Engineer: An arginine, set among aromatic side chains on a helical surface, marks the site on our target, a CARD domain-containing protein from Mytilus.

The target sequence is: MLHTHQIQLQKNYMMFVHGVDCKTDIADHLYQSDVLSTDEKEEICNSALTELESNRILYHILFWKGEDAYTHLLEALKHGEYQDVATEMEKTELSDQEIQLCQIGKYNKV

The starting nanobody is: DVQLQESGGGLVQAGGSLRLSCAASGSILNFVEVGWWRQAPGKEREFVARIEGPFLIELADSVKGRFTISIDSAENTLALQMNRLKPEDTAVYYCFAERAGKYWGQGTQVTVSS

Predicted structure:
Amino acid sequence: MLHTHQIQLQKNYMMFVHGVDCKTDIADHLYQSDVLSTDEKEEICNSALTELESNRILYHILFWKGEDAYTHLLEALKHGEYQDVATEMEKTELSDQEIQLCQIGKYNKV
Amino acid sequence: DVQLQESGGGLVQAGGSLRLSCAASGSILNFVEVGWWRQAPGKEREFVARIEGPFLIELADSVKGRFTISIDSAENTLALQMNRLKPEDTAVYYCFAERAGKYWGQGTQVTVSS
């Protein structure tokens, strides 16, 4: 259960990182939802970062957040007019093996 | 300031193995990318391997099937397992890490003799 959202994030990494601008509505929504701290929002929204750089950092931050972070990300994407991205992430299926590995805590070997 | 320190370099015969380690002063898991680059004498520094995001592993074509990159989160180290070493792998190997900034180690020498 704890790792199922991480698998969904992992399977959609390239689509998210290359397809989104997180610096405005998404970052604001995640801050308002208490997913991002003030420092994290400021890091992501730094004008010296490209969209790609900001997306990579946001994705990395979210991966280590609590279980509700994925739900808030989906809501932020829909609010920011990225409904197609949110839908694709929601449609992401886990294999029976992936589900079983999450239940016994053996998924995500790095 | 982030500090990266490589270890495990040395002299090895062709066909042999070495394991490089990179220790970081902060948590290795805080970086959006970690990896290994190498520089042979008279050549430009070249990409070897990386881990991007928590999971995306990429290896240079010249080392695929021979090298493995991993993170040991318990020891807070990035590792490069190098098998079936060739003289062409002779280089200084640099640990690399990125978040907003880019950070490099001082390098460790790997020499592969025929």
């Amino acid at each position: 259960m704890l790792h199922t959202h991480q698998i969904q994030l992992q399977k959609n990494y390239m689509m998210f990182v290359h397809g989104v601008d997180c610096k405005t509505d998404i970052a604001d929504h995640l801050y308002q939802s208490d997913v991002l701290s003030t420092d994290e929002k400021e890091e992501i929204c730094n004008s010296a970062l490209t969209e790609l750089e900001s997306n990579r950092i946001l994705y990395h931050i979210l991966f280590w957040k609590g279980e509700d972070a994925y739900t808030h990300l989906l809501e932020a994407l829909k609010h920011g007019e990225y409904q197609d991205v949110a839908t694709e992430m929601e449609k992401t299926e886990l294999s029976d093996q992936e589900i079983q590995l999450c239940q016994i805590g053996k998924y995500n070997k790095v | 300031d982030v500090q990266l320190q490589e270890s495990g370099g040395g002299l090895v015969q062709a066909g042999g193995s070495l394991r490089l380690s990179c220790a970081a002063s902060g948590s290795i898991l805080n970086f959006v990318e970690v990896g290994w680059w190498r520089q042979a004498p008279g050549k430009e520094r070249e990409f070897v391997a990386r881990i991007e995001g928590p999971f995306l592993i990429e290896l240079a074509d010249s080392v695929k099937g021979r090298f493995t990159i991993s993170i040991d989160s318990a020891e807070n180290t990035l590792a490069l397992q190098m098998n079936r070493l060739k003289p062409e792998d002779t280089a200084v190997y640099y640990c690399f890490a990125e978040r907003a900034g880019k950070y490099w180690g001082q390098g460790t020498q790997v020499t592969v003799s025929s």

Numbering runs sequentially along each chain, not by an antibody scheme. How does the binder sit?

Analyst: Every structure and binding outcome here is computed, not measured. That arginine, target Arg56, forms salt bridges with binder Glu33, Glu52 and Glu98. CDR1 lies against target His60, CDR2 meets target Tyr13 and Phe63, and CDR3 reaches target Glu43.

Engineer: The first step is p.Pro54Trp in CDR2. Is that a stronger or weaker binder than the start?

Analyst: A stronger one, as predicted, and it becomes the current lead. Proline rests against target Phe63, whereas tryptophan spreads across target Tyr59, His60, Phe63, Trp64 and Val110. Binder Phe55 loses its contact with that phenylalanine, but the broad indole probably more than compensates on this aromatic patch.

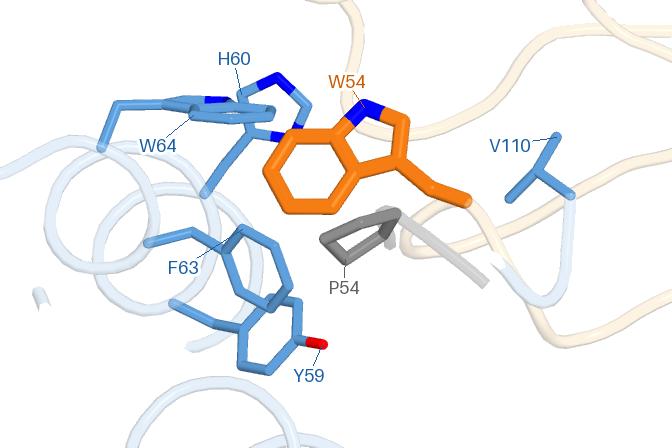
The p.Pro54Trp mutation, old side chain gray and new orange, with target Tyr59, His60, Phe63 and Trp64 in blue. Each close-up shows one of several predicted models, with close polar atoms joined by dashes; the discussion ignores those that don't recur across predictions.

Engineer: Does p.Gly53Asn in CDR2 give better affinity than the current lead?

Analyst: No, far poorer predicted affinity. Glycine only grazes target Tyr13 and Tyr59, and the variant has no reliable placement, so contacts cannot explain the drop.

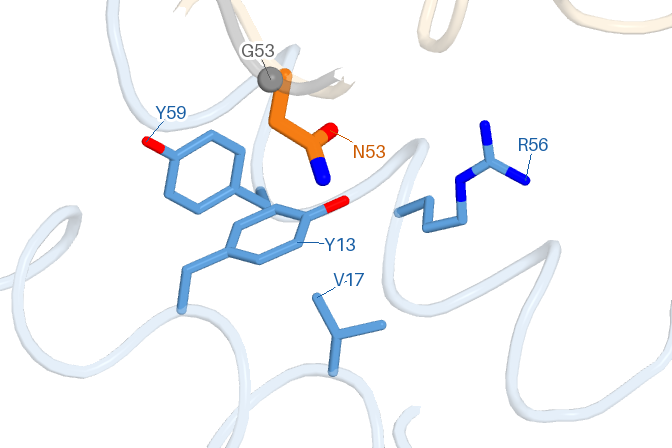
The p.Gly53Asn variant overlaid on the earlier pose, near target Tyr13, Arg56 and Tyr59.

Engineer: Tell me whether p.Val32Ser, p.Phe55Trp and p.Ala100Pro, one in each CDR, together improve affinity.

Analyst: No, predicted affinity drops sharply. In the lead, binder Val32 nestles against target Arg56, Ile57 and His60, binder Phe55 lies on target Gln10 and Tyr13, and binder Ala100 skims the surface. The variant cannot be confidently placed, and no single mutation can be blamed.

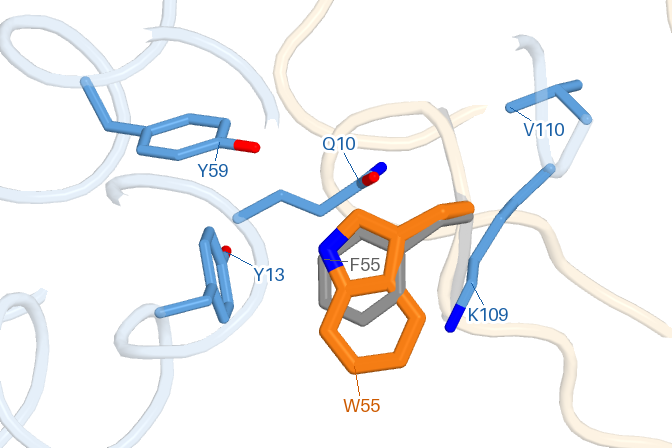
The p.Phe55Trp mutation overlaid on the earlier pose, near target Gln10 and Tyr13.

Engineer: Explain what p.Gly53Ala, p.Trp54Pro and p.Ala100Ser together do to binding.

Analyst: They impair modelled binding. Alanine picks up target His60, and serine stays as peripheral as its predecessor. Proline keeps target Tyr59 and Phe63 but gives up His60, Trp64 and Val110. Losing the indole is a plausible cause, though this step does not isolate it.

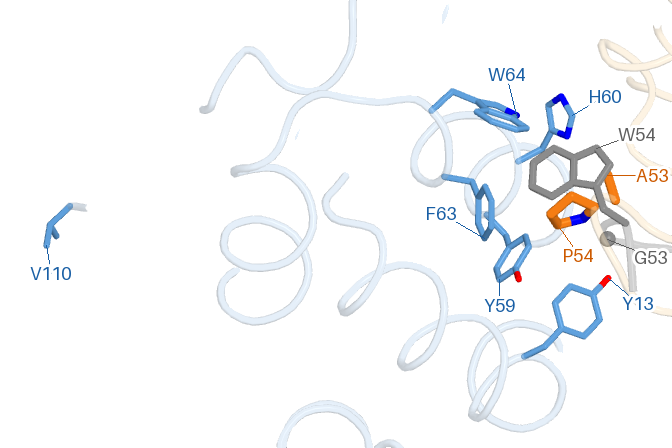
The p.Trp54Pro and p.Gly53Ala mutations beside target Tyr59, His60, Phe63 and Trp64.

Engineer: True or false: combining p.Glu33Trp in CDR1 with p.Ile51Val and p.Phe55Met in CDR2 costs binding.

Analyst: True, the predicted loss is large, with no dependable pose. The step removes binder Glu33's salt bridge to target Arg56, replaces the ring lying on target Gln10 and Tyr13, and shortens a residue that brushes target Val110. Their effects cannot be separated.

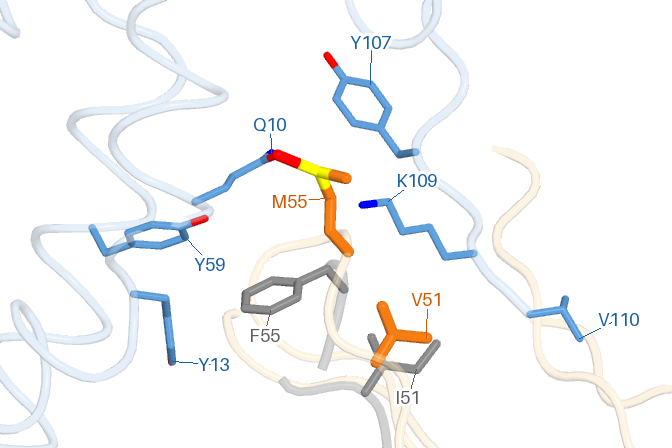
The p.Phe55Met and p.Ile51Val mutations with target Gln10, Tyr13 and Val110.

Engineer: Which describes p.Phe55Tyr alone, a stronger binder or a weaker one?

Analyst: A far weaker one in the prediction, with no settled placement. Tyrosine adds only a hydroxyl to the ring against target Gln10 and Tyr13, so that polar group may lack room or a hydrogen-bond partner.

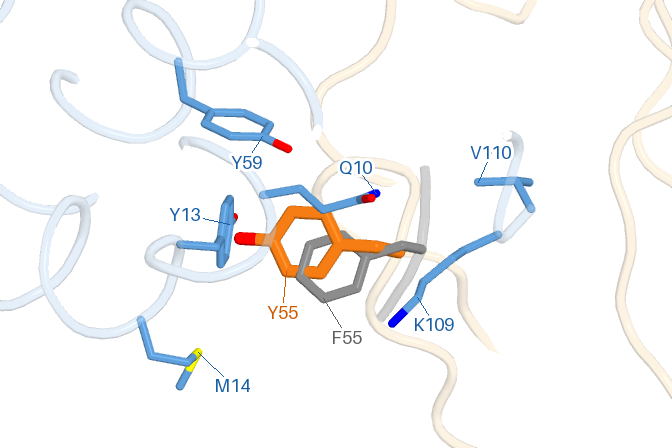
The p.Phe55Tyr variant overlaid on the earlier pose, near target Gln10, Tyr13 and Met14.

Engineer: Does p.Gly53Tyr give better affinity?

Analyst: No, computed affinity is much poorer. No trustworthy pose emerges, but a bulky ring may not fit where glycine lightly meets target Tyr13 and Tyr59.

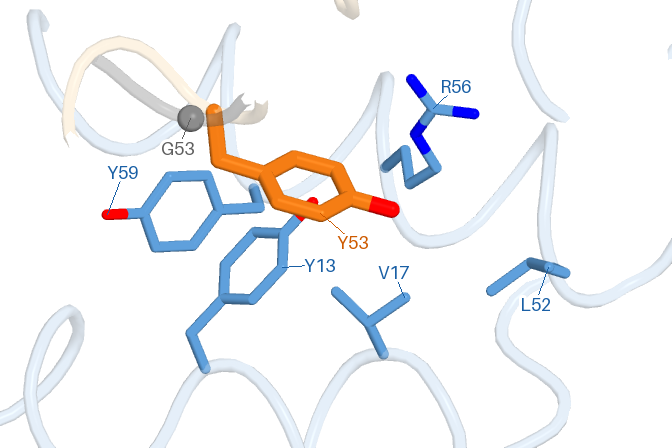
The p.Gly53Tyr variant overlaid on the earlier pose, near target Tyr13, Arg56 and Tyr59.

Engineer: Tell me whether p.Leu29Tyr and p.Asn30Asp in CDR1, with p.Arg99Lys in CDR3, improve affinity.

Analyst: No, expected affinity falls steeply. In the lead, binder Leu29 and Asn30 make backbone hydrogen bonds to target His60, while binder Arg99 pairs with target Glu43 and leans on target Ile57. Lysine keeps the charge, but without a credible pose the cause stays unresolved.

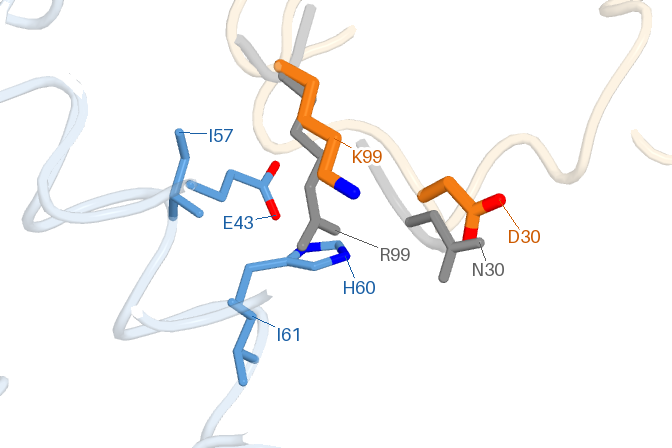
The p.Arg99Lys and p.Asn30Asp mutations with target Glu43, Ile57 and His60.

Engineer: What does p.Glu52Pro in CDR2 do to binding?

Analyst: It severely impairs predicted binding and leaves the placement uncertain. The glutamate lies against target Tyr13 and Arg56, hydrogen bonding to the first and forming a salt bridge with the second. Proline can supply neither polar interaction and may also distort the loop.

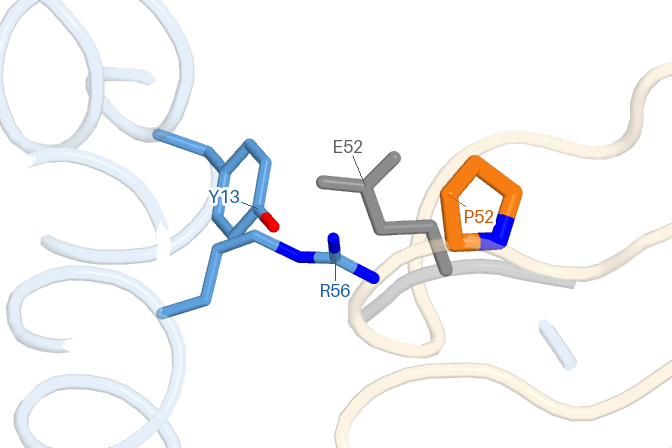
The p.Glu52Pro variant overlaid on the earlier pose, near target Tyr13 and Arg56.

Engineer: True or false: p.Arg99Met costs binding.

Analyst: True, much of the predicted binding is lost, and no convincing pose remains. Methionine might still cover target Ile57, but it cannot pair with target Glu43, which suggests that arginine's charged tip matters.

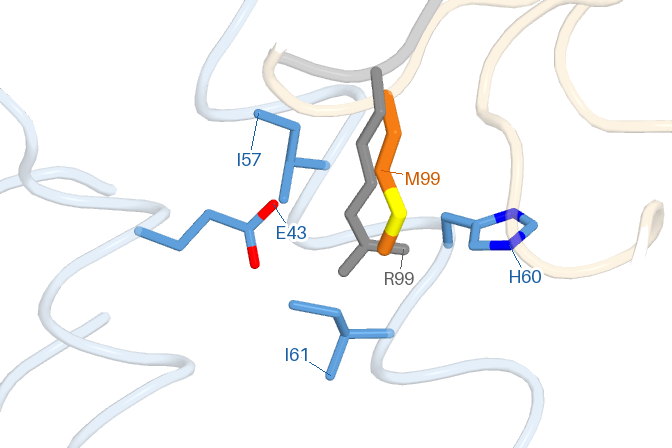
The p.Arg99Met mutation beside target Glu43 and Ile57.

Engineer: Is the p.Phe55Val variant stronger or weaker than the current lead?

Analyst: Weaker, by prediction. Valine retains target Gln10 and Tyr13 and adds Lys109. Binder Gly53 also gains a backbone hydrogen bond to target Tyr59, and binder Leu56 reaches target Met14. These gains do not explain the decline; perhaps a flat ring fits better than a short, branched side chain.

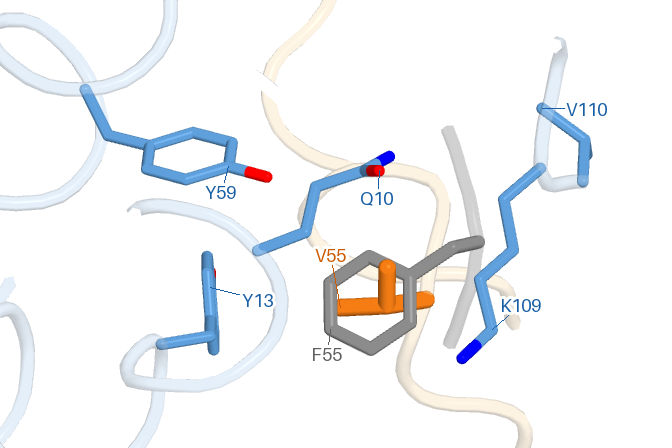
The p.Phe55Val mutation with target Gln10, Tyr13 and Lys109.

Engineer: Does p.Glu33Ile give better affinity?

Analyst: Yes, far better predicted affinity, and it joins Trp54 in the current lead. The salt bridge to target Arg56 gives way to packing against that residue. Binder Leu29 loses its backbone bond to target His60, and binder Ile71 leaves target Val110. With binder Glu52 already pairing with the arginine, a compact nonpolar neighbor may be cheaper to bury than another acid.

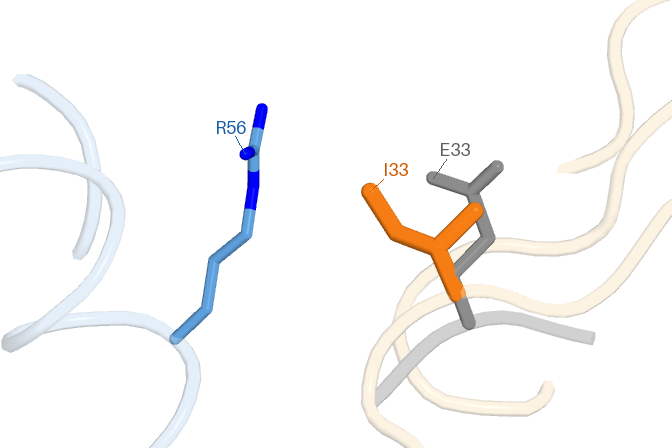
The p.Glu33Ile mutation beside target Arg56.

Engineer: On this new background, does p.Gly53Asn improve affinity?

Analyst: No, modelled affinity drops heavily. Glycine now brushes target His60 as well as Tyr13 and Tyr59, but the variant again offers no reliable pose to interpret.

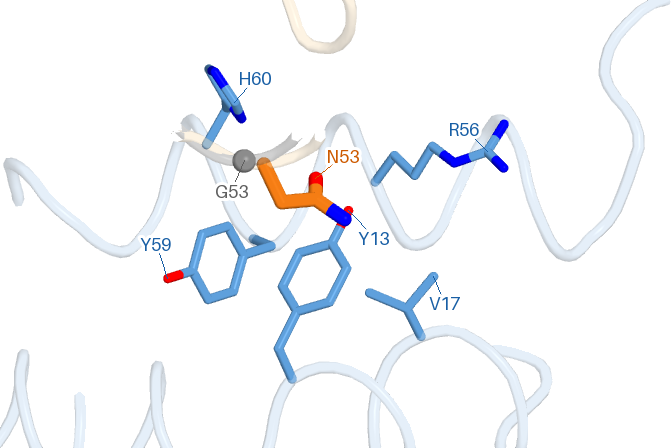
The p.Gly53Asn variant overlaid on the earlier pose, near target Tyr13, Tyr59 and His60.

Engineer: Explain what p.Trp54Asp does to binding.

Analyst: It greatly impairs predicted binding. Tryptophan covers the aromatic patch and, in this lead, hydrogen bonds to target His60. With aspartate the binder sits differently, and the new residue only grazes target His18. A small, charged group is probably a poor match for that broad surface.

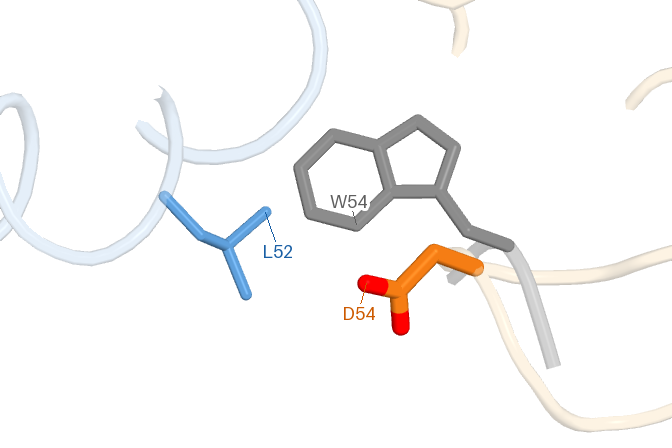
The p.Trp54Asp mutation near target Leu52, with the old binder overlaid on the new pose.

Engineer: True or false: p.Gly53Tyr costs this lead some binding.

Analyst: True, the computed loss is large. Glycine's light contacts with target Tyr13, Tyr59 and His60 give way to an uncertain placement, so crowding remains only an inference.

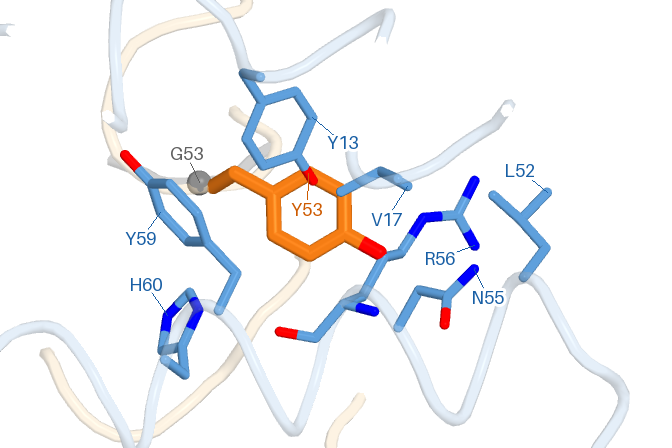
The p.Gly53Tyr variant overlaid on the earlier pose, near target Tyr13, Tyr59 and His60.

Engineer: Does p.Glu52Tyr make a stronger binder or a weaker one?

Analyst: A much weaker one, as modelled. Tyrosine still lies against target Tyr13 and Arg56, but the hydrogen bond and salt bridge disappear. Binder Arg50 no longer sits near the like charge of target Arg56, yet that does not compensate. Packing alone seems insufficient here.

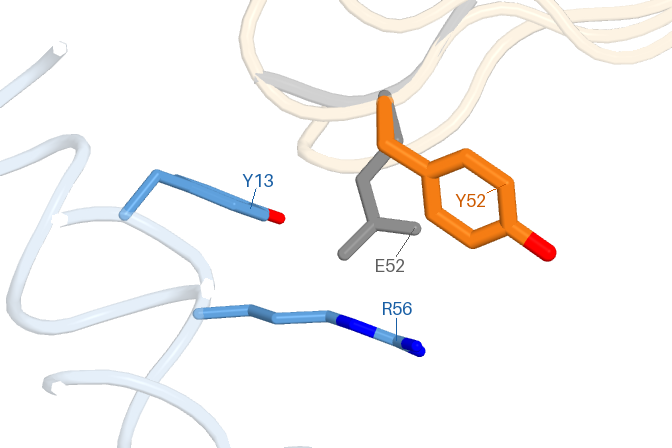
The p.Glu52Tyr mutation with target Tyr13 and Arg56.

Engineer: Do p.Phe31Leu in CDR1, p.Gly53Asn in CDR2 and p.Gly101Leu in CDR3 together give better affinity?

Analyst: Yes, better predicted affinity, and all three enter the current lead. Where glycine made glancing contact, asparagine fits against target Tyr13 and Tyr59 and hydrogen bonds to target Tyr13, His60 and the Arg56 backbone. Binder position 31 loses its backbone bond to target His60, while binder Leu29 and Asn30 gain such bonds. Binder position 101 has no steady contact before or after. Asparagine alone fares badly, so it apparently needs one or both leucines, though the contacts do not show why.

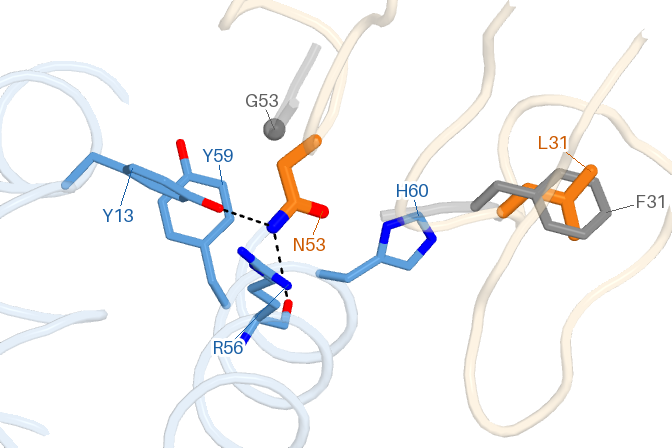
The p.Gly53Asn and p.Phe31Leu mutations with target Tyr13, Arg56, Tyr59 and His60.

Engineer: Tell me whether p.Asn53Ala improves affinity.

Analyst: No, predicted affinity drops. Alanine keeps the packing against target Tyr13 and Tyr59 but loses asparagine's hydrogen bonds. Target His60 gains bonds to binder Trp54 and the Leu31 backbone while losing that to binder Asn30. The amide therefore seems to contribute in this background.

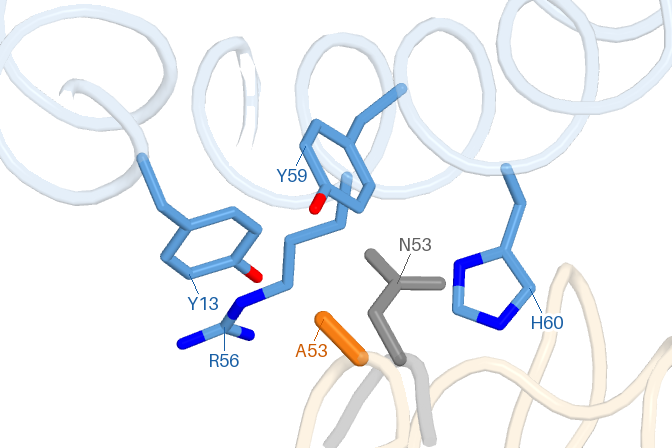
The p.Asn53Ala mutation with target Tyr13, Arg56, Tyr59 and His60.

Engineer: Which design is best overall?

Analyst: The one carrying p.Phe31Leu, p.Glu33Ile, p.Gly53Asn, p.Pro54Trp and p.Gly101Leu. It is predicted to bind far better than the start, with a confidently modelled interface.

Its sequence is: DVQLQESGGGLVQAGGSLRLSCAASGSILNLVIVGWWRQAPGKEREFVARIENWFLIELADSVKGRFTISIDSAENTLALQMNRLKPEDTAVYYCFAERALKYWGQGTQVTVSS

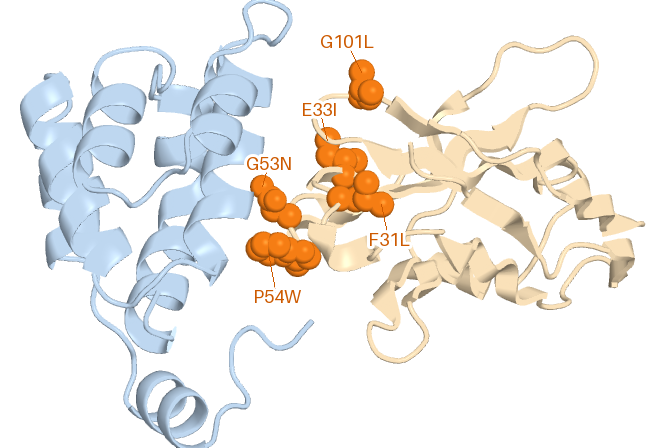
The whole final complex, target pale blue and binder pale orange, with side chains that differ from the start as orange spheres.

Engineer: What does this target want from a binder?

Analyst: The predictions favor an interface centered on CDR2. Binder position 54 does best with a broad aromatic over target Tyr59, His60, Phe63 and Trp64, and position 55 with phenylalanine against target Gln10 and Tyr13. Around target Arg56, they favor an acid at binder position 52 and a nonpolar isoleucine at 33. At binder position 53 they favor a hydrogen-bonding asparagine, but only in the design that also carries Leu31 and Leu101. The best design also keeps binder Arg99 paired with target Glu43, and binder Val32 and the CDR1 backbone against target His60.

They disfavor removing the binder's charge at 52 or 99, proline or aspartate at 54, tyrosine or valine at 55, and tyrosine or an unaccompanied asparagine at 53.